# Substitutions in an antibody against a Clostridium helix-turn-helix protein

The target is a helix-turn-helix domain-containing protein from Clostridium, possibly just one domain of it, and the binder is an antibody Fv. All structures and binding effects here are model predictions, and experiments might show something different.

Target: MRILNIVENARKRLKLTQKNLAIKCRTRQSYISEIENYKRIPSKRLLLKLSKNLDLCPILIMQECLCRDCKIKEGCGIGKIIAKK

Starting design: VH: EVQLLESGGGLVQPGGSLRLSCAASGLTGVNYMLTWVRQAPGKGLEWVSGISAYTGRPYYADSVKGRFTISRDNSKNTLYLQMNSLRAEDTAVYYCAKAPSYYMYFDYWGQGTLVTVSS VL: DIQMTQSPSSLSASVGDRVTITCRSSQGIDNNLAWYQQKPEKAPQSLIYAASRLASGVPSRFSGSGSGTDFTLTISNLQPEDFATYYCQQSYAYPLTFGGGTKVEIK

A model of the two together, with the target as the first chain:
Amino acid sequence: MRILNIVENARKRLKLTQKNLAIKCRTRQSYISEIENYKRIPSKRLLLKLSKNLDLCPILIMQECLCRDCKIKEGCGIGKIIAKK
Amino acid sequence: EVQLLESGGGLVQPGGSLRLSCAASGLTGVNYMLTWVRQAPGKGLEWVSGISAYTGRPYYADSVKGRFTISRDNSKNTLYLQMNSLRAEDTAVYYCAKAPSYYMYFDYWGQGTLVTVSS
Amino acid sequence: DIQMTQSPSSLSASVGDRVTITCRSSQGIDNNLAWYQQKPEKAPQSLIYAASRLASGVPSRFSGSGSGTDFTLTISNLQPEDFATYYCQQSYAYPLTFGGGTKVEIK
């Protein structure tokens, strides 16, 4: 089972291809692909455009990009607040 | 704890209008969608409309597009559904529900309000 | 639109039984599937999200499995309070859509 990252999930929910989203964010399709595959983090400019186009708070996107493999997650108050366990 | 309470249902003639309200409490942050889901008597569930708590962008099922308008009053934590040009097939219990933006499943539901459209 | 097909439409079982309900999507939806329980004249309640994750407060006798197009809700050790109608729902694409429901009757 493949677990999609939050950007890919939101993009697909809106029925957007990576190319469609890249056009909306005024960036290249490859940058979207790299973000969705955890190979690159978005710049501030791209983060804000992704956030607006996908209805995702920038902090939620950055948590996905930076904290996926975080070993401290369960002791971190930030993860608790955002996840709303 | 999140609590949702719908109101505004009733009997209306075809072609009429109603406005449903959903009073919300316990909502935190902005990473969710507030939605309306309806259930015709004896039938299954149908998603009607949602609004992003983050962007305010609305979404509609094709069956209601152009007739229903979803909106939110952030100062009162109240979700609205303005229903115009009502038809018999709009007869249903209307639920207010919350969905987290990540998984988009309905983790909290109201008790529902009945809308009956008939002559 | 993504159509969700549930089977069976109804079933009868005894307390203590293990029951299995299936949900099939008209296209791949990865793990974007949730399950709900609805008792007569009540709002639905969440059971499972992300195909297999238990919602808060849901007894461990409920479990979900599957990915792609074929999904299963399993109720182990069926209890009298599990009499209800069960719905699946996809969150892969707007419009969000539900299965037709499975009514579980307890003998």
């Amino acid at each position: 089972m493949r677990i999609l990252n939050i950007v890919e999930n939101a993009r697909k929910r809106l029925k957007l291809t990576q190319k469609n989203l890249a056009i909306k964010c005024r960036t290249r399709q490859s940058y979207i692909s790299e973000i969705e595959n955890y190979k690159r983090i978005p710049s501030k400019r791209l983060l804000l455009k992704l956030s607006k186009n996908l209805d995702l708070c920038p902090i939620l996107i950055m948590q996905e990009c930076l904290c996926r493999d975080c070993k401290i997650k369960e002791g971190c108050g930030i993860g608790k607040i955002i996840a709303k366990k | 704890e999140v609590q949702l309470l719908e109101s505004g249902g009733g009997l209306v003639q075809p072609g009429g209008s109603l406005r449903l309200s959903c009073a919300a409490s316990g909502l935190t942050g902005v990473n969710y969608m507030l939605t309306w889901v309806r259930q015709a008597p004896g039938k299954g569930l149908e998603w009607v409309s949602g609004i992003s708590a983050y962007t305010g962008r609305p979404y509609y099922a094709d069956s209601v597009k152009g007739r229903f308008t979803i909106s939110r009053d952030n100062s009162k934590n109240t979700l609205y559904l303005q229903m115009n040009s009502l038809r018999a097939e709009d007869t249903a219990v209307y639920y207010c529900a919350k969905a987290p933006s990540y998984y988009m499943y309905f983790d909290y539901w109201g008790q529902g309000t009945l809308v009956t459209v008939s002559s | 639109d993504i159509q969700m097909t549930q089977s069976p439409s109804s079933l009868s079982a005894s307390v203590g039984d293990r029951v299995t309900i299936t949900c099939r999507s008209s296209q791949g939806i990865d793990n974007n599937l949730a399950w709900y329980q609805q008792k007569p004249e009540k709002a639905p309640q969440s059971l499972i999200y992300a195909a297999s994750r238990l919602a808060s407060g849901v007894p461990s006798r409920f479990s979900g499995s599957g990915s792609g197009t074929d999904f299963t809700l399993t109720i182990s050790n069926l209890q009298p309070e599990d009499f209800a109608t069960y719905y699946c729902q996809q969150s892969y694409a707007y419009p969000l859509t539900f299965g037709g429901g499975t009514k579980v009757e307890i003998k």

Numbering runs sequentially along each chain. Antibody residues carry VH or VL, and residues without a prefix belong to the target.

In the starting design, CDR-H2 gathers around D55 in a target loop, while CDR-H3 and CDR-L3 converge on R13 in a helix. CDR-L1 lies along the target's N-terminal stretch. Each step modifies the current lead, the best design so far, and is compared with it.

## Step 1: VH Y102F

VH Y102 in CDR-H3 packs against I6 and hydrogen-bonds to the L4 backbone, while its own backbone bonds to R13. Does its hydroxyl matter?

Prediction: Binding is essentially unchanged, so the starting design stays. Phenylalanine loses the L4 bond, keeps the I6 and R13 contacts, and adds packing with N9 and K85. The hydroxyl appears dispensable.

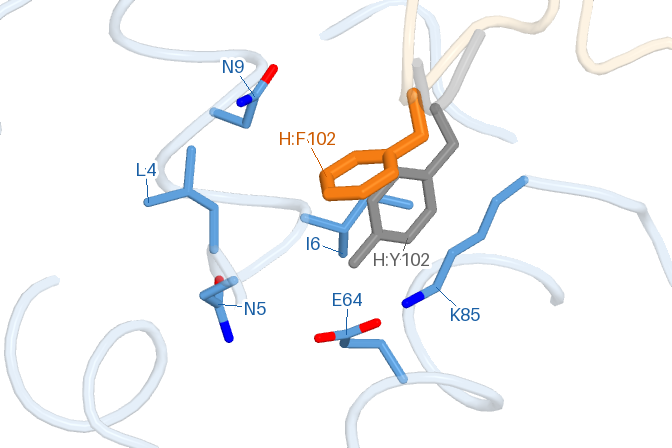
VH Y102F near L4, I6, N9 and K85, with the old side chain gray, the new one orange and target residues blue. Throughout, dashed lines are the polar contacts of just the one model drawn; the text follows the consensus of the predictions, so the two can differ.

## Step 2: VH Y54F and VH S101R

VH Y54 in CDR-H2 hydrogen-bonds to S51 and packs against it and D55 through P58. In CDR-H3, the VH S101 backbone bonds to R13. What does changing both do?

Prediction: The pair is predicted to impair binding and is dropped. The S51 and R13 bonds disappear, and the arginine forms a salt bridge with D55 while VH R57 loses its own. The new charge may merely displace an existing partner, though either substitution could be responsible.

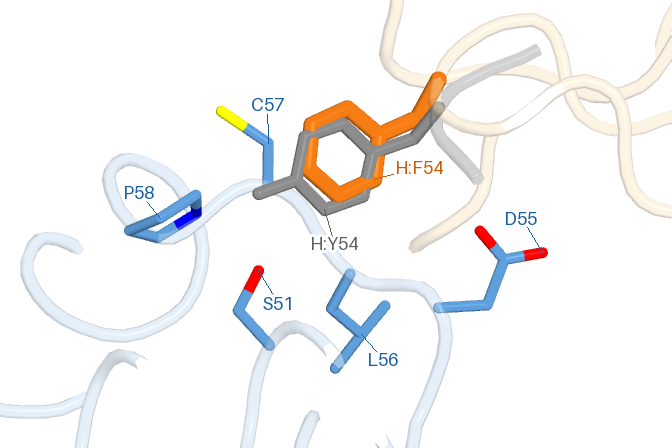
VH Y54F beside S51, D55, L56, C57 and P58.

## Step 3: VH N31W and VL A93F

VH N31 in CDR-H1 bonds to the C57 backbone and touches L60. VL A93 in CDR-L3 rests against K15. How do two aromatics fare?

Prediction: Together they are expected to impair binding severely and are discarded. The antibody cannot be placed reliably, so the new contacts are unknown. Crowding at either site is plausible.

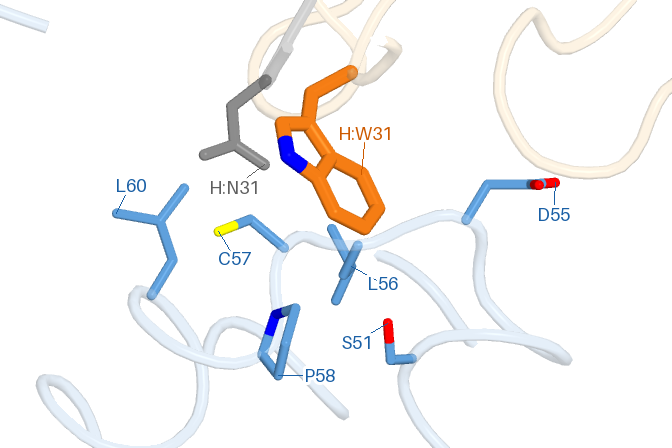
VH N31W near C57 and L60.

## Step 4: VH Y102A

VH Y102 contacts L4, I6 and R13. What happens with alanine?

Prediction: This is predicted to impair binding, so tyrosine remains. Alanine only grazes I6 and R13, and the bonds from VH Y54 to S51 and VH S101 to R13 vanish. Since phenylalanine is tolerated, the ring probably supplies useful packing.

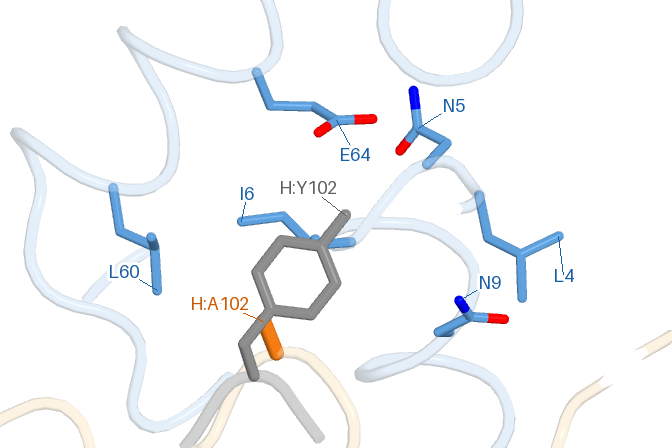
VH Y102A near L4, I6 and N9.

## Step 5: VL Y92N

VL Y92 in CDR-L3 packs against K12 and shares a backbone-to-backbone hydrogen bond with R13. What does a small amide do here?

Prediction: Asparagine is predicted to improve binding, and this design becomes the current lead. It keeps the backbone bond and adds a hydrogen bond to K12. An amide oxygen likely suits the lysine's charged tip better than a ring does.

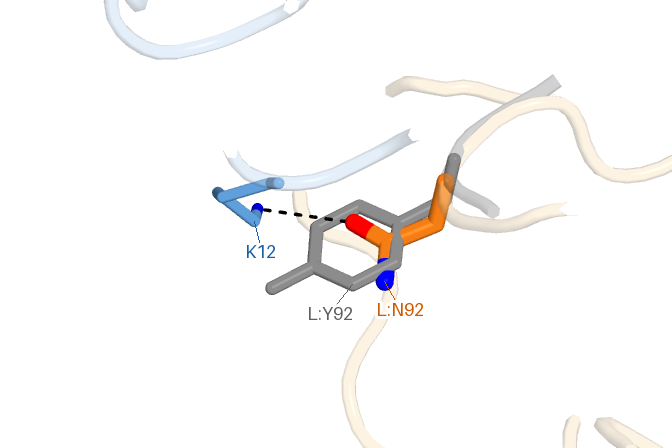
VL Y92N beside K12.

## Step 6: VH T55Q and VL N31Y

VH T55 in CDR-H2 hydrogen-bonds to and packs against D55. VL N31 in CDR-L1 now only brushes M1. What follows from lengthening both?

Prediction: The model expects the pair to improve binding, and both join the current lead. Glutamine retains a D55 bond, packs against K52 and bonds to its backbone. Tyrosine bonds to the M1 backbone and covers M1, R2 and I3. VH S52 also gains a D55 bond, while VH N31 loses its C57 bond. Greater reach probably helps, but neither substitution can be credited alone.

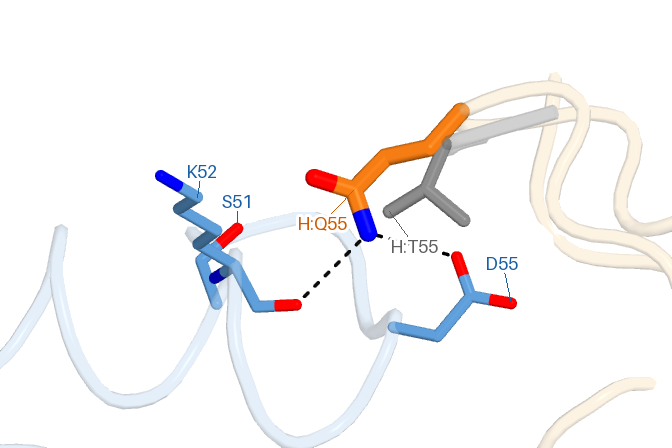
VH T55Q near S51, K52 and D55.

## Step 7: VH Y59W

VH Y59 in CDR-H2 hydrogen-bonds to D55. How does tryptophan compare?

Prediction: It is predicted to impair binding and is set aside. The larger ring packs against L14 but makes no D55 bond, and VH Y102 loses contacts it has acquired with E64. The tyrosine hydroxyl seems worth more than the added packing.

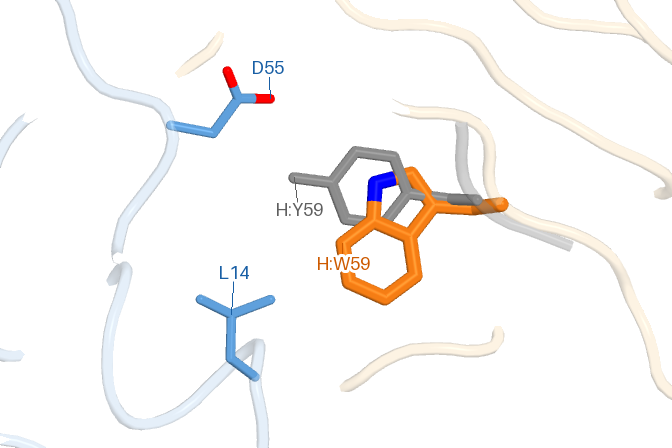
VH Y59W beside L14 and D55.

## Step 8: VH S52L

VH S52 in CDR-H2 hydrogen-bonds to D55. What is the effect of a hydrophobic replacement?

Prediction: Leucine is expected to impair binding sharply, so serine stays. It packs against D55 without bonding, and VH Y59 and the VH Q55 side chain lose their D55 bonds too. Nonpolar bulk probably disrupts the network around the carboxylate.

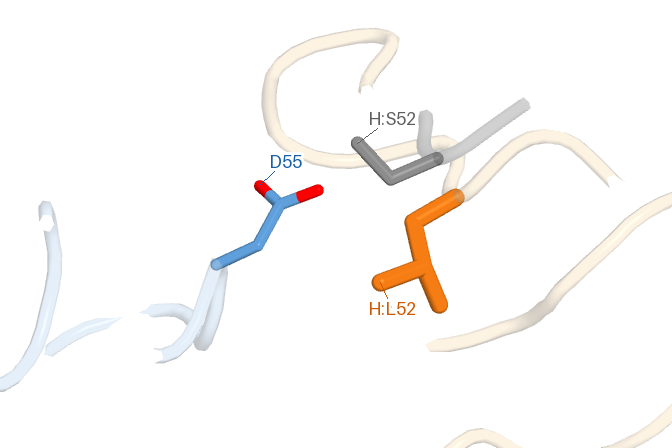
VH S52L beside D55.

## Step 9: VH S52N

What if the same serine, with its D55 bond, becomes polar asparagine?

Prediction: This is also predicted to impair binding, though less severely, and is dropped. Asparagine packs against D55 and bonds to its backbone instead, while VH Y54 loses its D55 packing. Polarity alone appears insufficient without serine's size and geometry.

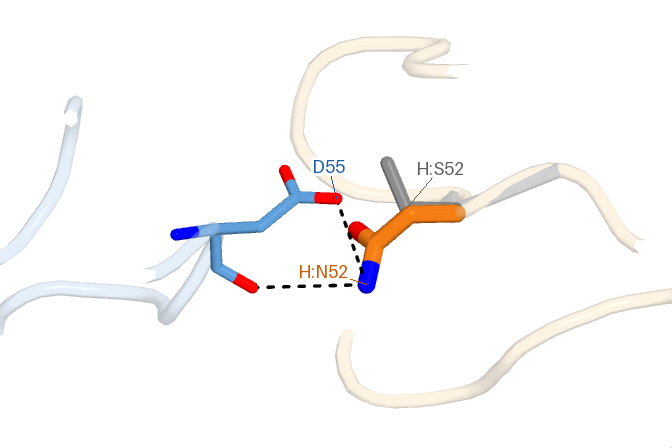
VH S52N beside D55.

## Step 10: VH V30L and VH M104D

VH V30 in CDR-H1 makes only glancing contact with C57, and VH M104 in CDR-H3 packs against R13. How do leucine and aspartate perform?

Prediction: The combination is predicted to impair binding greatly and is rejected. Leucine merely skims K84, while aspartate packs against R13 and forms a salt bridge with it. These contacts do not explain the loss. Burying a charge may be costly, but the two effects cannot be separated.

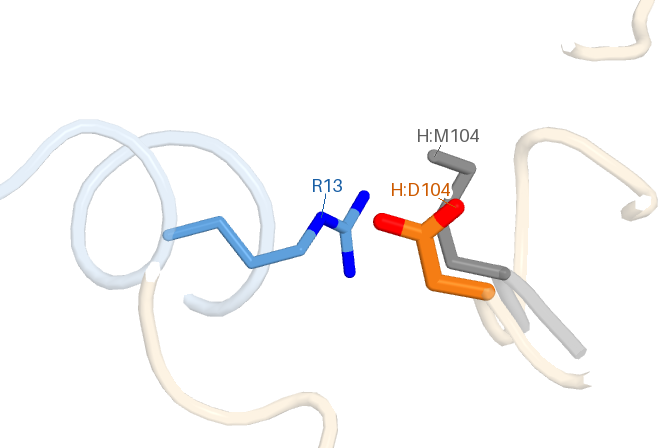
VH M104D beside R13.

## Step 11: VH R57L and VH P100D

VH R57 in CDR-H2 now bonds to the N53 backbone and packs against D55. VH P100 in CDR-H3 has no lasting target contact. What does replacing both do?

Prediction: Computed binding stays about level, and neither is kept. Leucine retains the D55 packing without the N53 bond, aspartate finds no steady partner, and VH S101 loses its R13 bond. The arginine's charge seems unnecessary here, unless the substitutions offset each other.

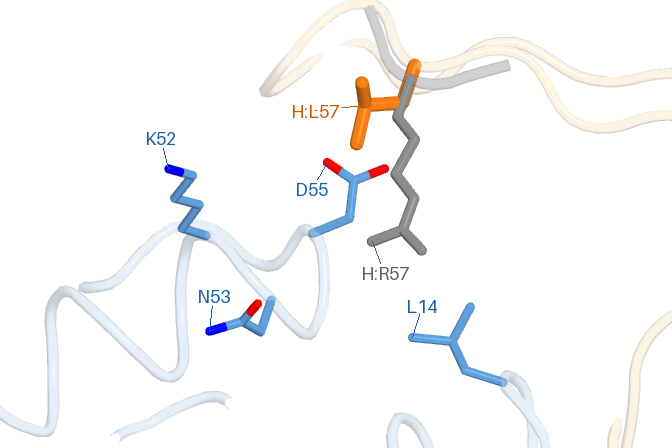
VH R57L near K52, N53 and D55.

## Step 12: VH S101N

VH S101 bonds to R13 through its backbone. Does switching to asparagine matter?

Prediction: No real change in binding is expected, and the current lead stands. Asparagine preserves the bond and adds packing against L56. A backbone contact plausibly leaves room for modest side-chain changes.

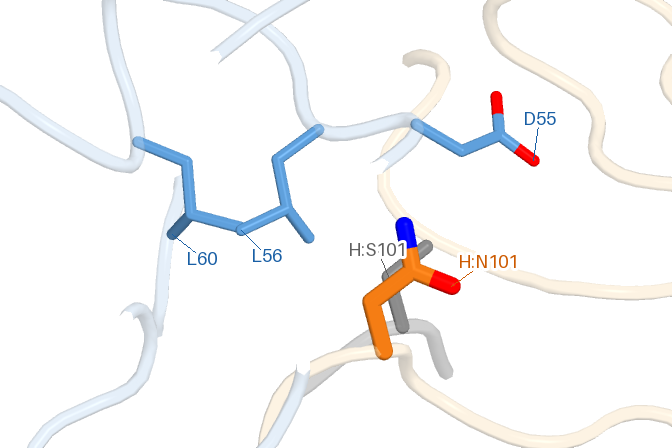
VH S101N near D55, L56 and L60.

## Step 13: VH Y59G and VH M104T

VH Y59 bonds to D55, and VH M104 lies against R13. What comes of shortening both?

Prediction: The pair is predicted to impair binding heavily and is discarded. Glycine makes no stable contact, threonine trades packing for a hydrogen bond to R13, and VH S101 loses its R13 bond. Disturbing both contact clusters probably explains the drop, though each substitution's share is unknown.

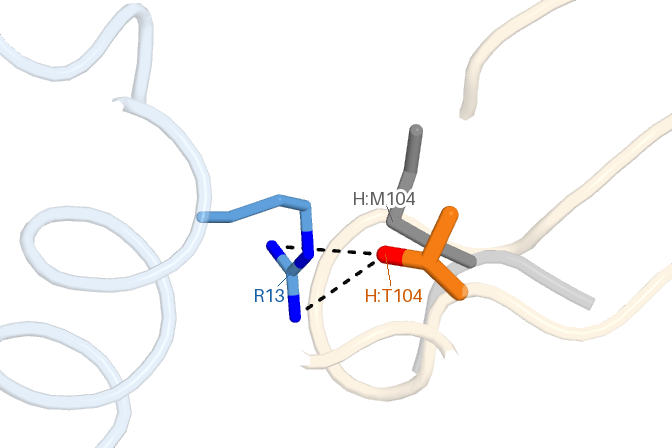
VH M104T beside R13.

## Step 14: VL A93S

VL A93 packs against K15. What does adding a hydroxyl do?

Prediction: Modelled binding is much the same, so alanine stays. Serine makes the same K15 contact with no new hydrogen bond, suggesting that either small residue fits.

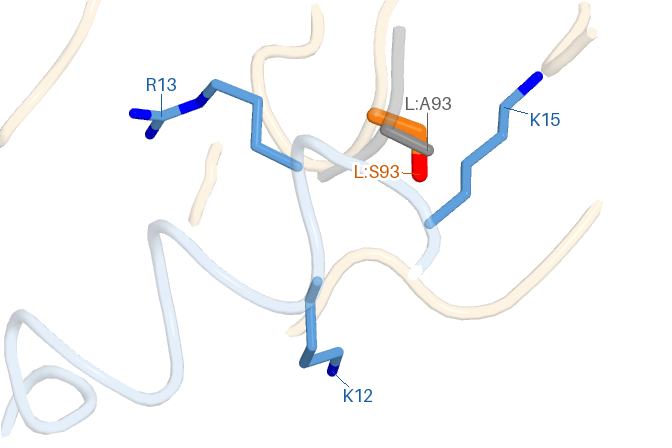
VL A93S near K12, R13 and K15.

## Step 15: VL Y94T

VL Y94 in CDR-L3 packs against R13 and L14, and its backbone bonds to R13 and K15. How does threonine fare?

Prediction: The substitution is predicted to impair binding and is not kept. Threonine preserves both backbone bonds and adds a bond to the R13 backbone, but loses the packing. The ring's coverage likely outweighs that extra bond.

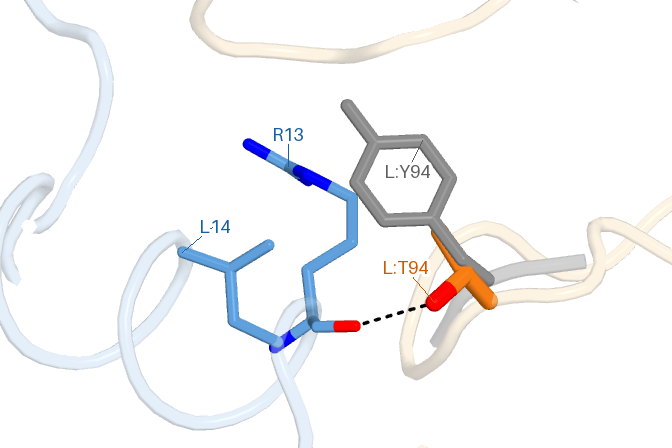
VL Y94T beside R13 and L14.

## Step 16: VH S52Y

VH S52 bonds to D55 through its hydroxyl. What if that hydroxyl sits on a ring?

Prediction: Tyrosine is expected to impair binding, and serine remains. The ring packs against D55 without bonding. VH R57 regains its D55 salt bridge, but VL N92 loses its backbone bond to R13. As with leucine and asparagine, the larger side chain seems unable to reproduce serine's bond.

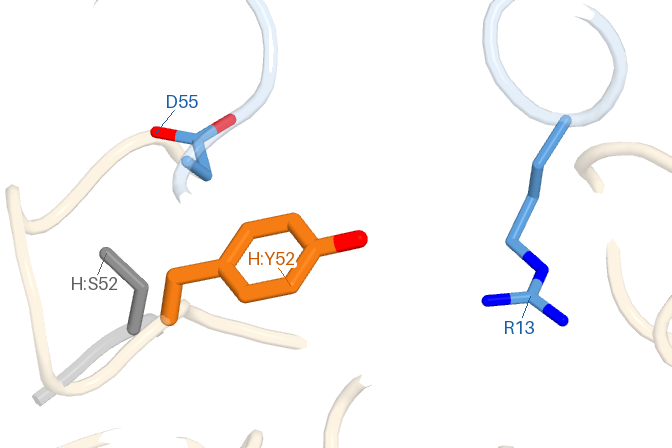
VH S52Y with R13 and D55.

## The resulting design

The best design overall comes from step 6 and carries VH T55Q, VL N31Y and VL Y92N. It is predicted to improve binding over the start, with moderate confidence in the modelled interface.

Final design: VH: EVQLLESGGGLVQPGGSLRLSCAASGLTGVNYMLTWVRQAPGKGLEWVSGISAYQGRPYYADSVKGRFTISRDNSKNTLYLQMNSLRAEDTAVYYCAKAPSYYMYFDYWGQGTLVTVSS VL: DIQMTQSPSSLSASVGDRVTITCRSSQGIDYNLAWYQQKPEKAPQSLIYAASRLASGVPSRFSGSGSGTDFTLTISNLQPEDFATYYCQQSNAYPLTFGGGTKVEIK

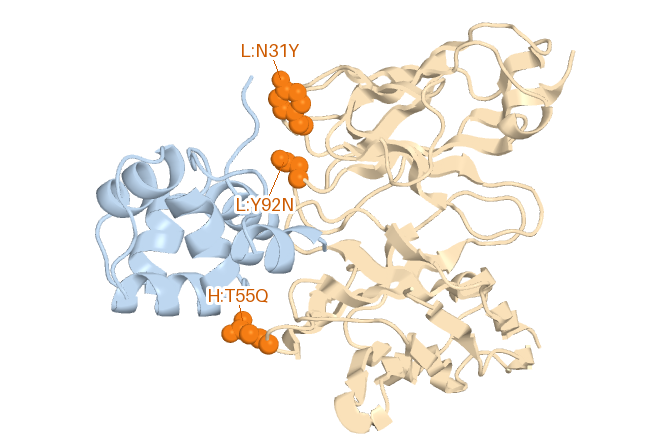
The whole final complex, with the target pale blue, the binder pale orange and side chains that differ from the start as orange spheres.

## What this target wants from a binder

The predictions favor an interface anchored on D55 and R13. Around D55, they favor well-placed hydrogen-bond donors, especially small VH S52 and the hydroxyl of VH Y59. Around R13, they favor backbone bonds from CDR-L3, supported by aromatic packing from VL Y94 and a tyrosine or phenylalanine at VH 102 against I6. VH M104 is best retained, although its replacements appear only in paired changes.

At the edges, a small amide at VL 92 suits K12. VH Q55 and VL Y31 are favored as a pair, reaching K52 and the N-terminus. VL 93 accepts alanine or serine, and VH 101 serine or asparagine.

The predictions argue against enlarging VH 52, swapping VH Y59 for tryptophan, removing the rings at VH 102 or VL 94, and adding large aromatics at VH 31 and VL 93 together. A new salt bridge or hydrogen bond does not by itself signal better predicted binding, particularly when existing contacts are lost with it.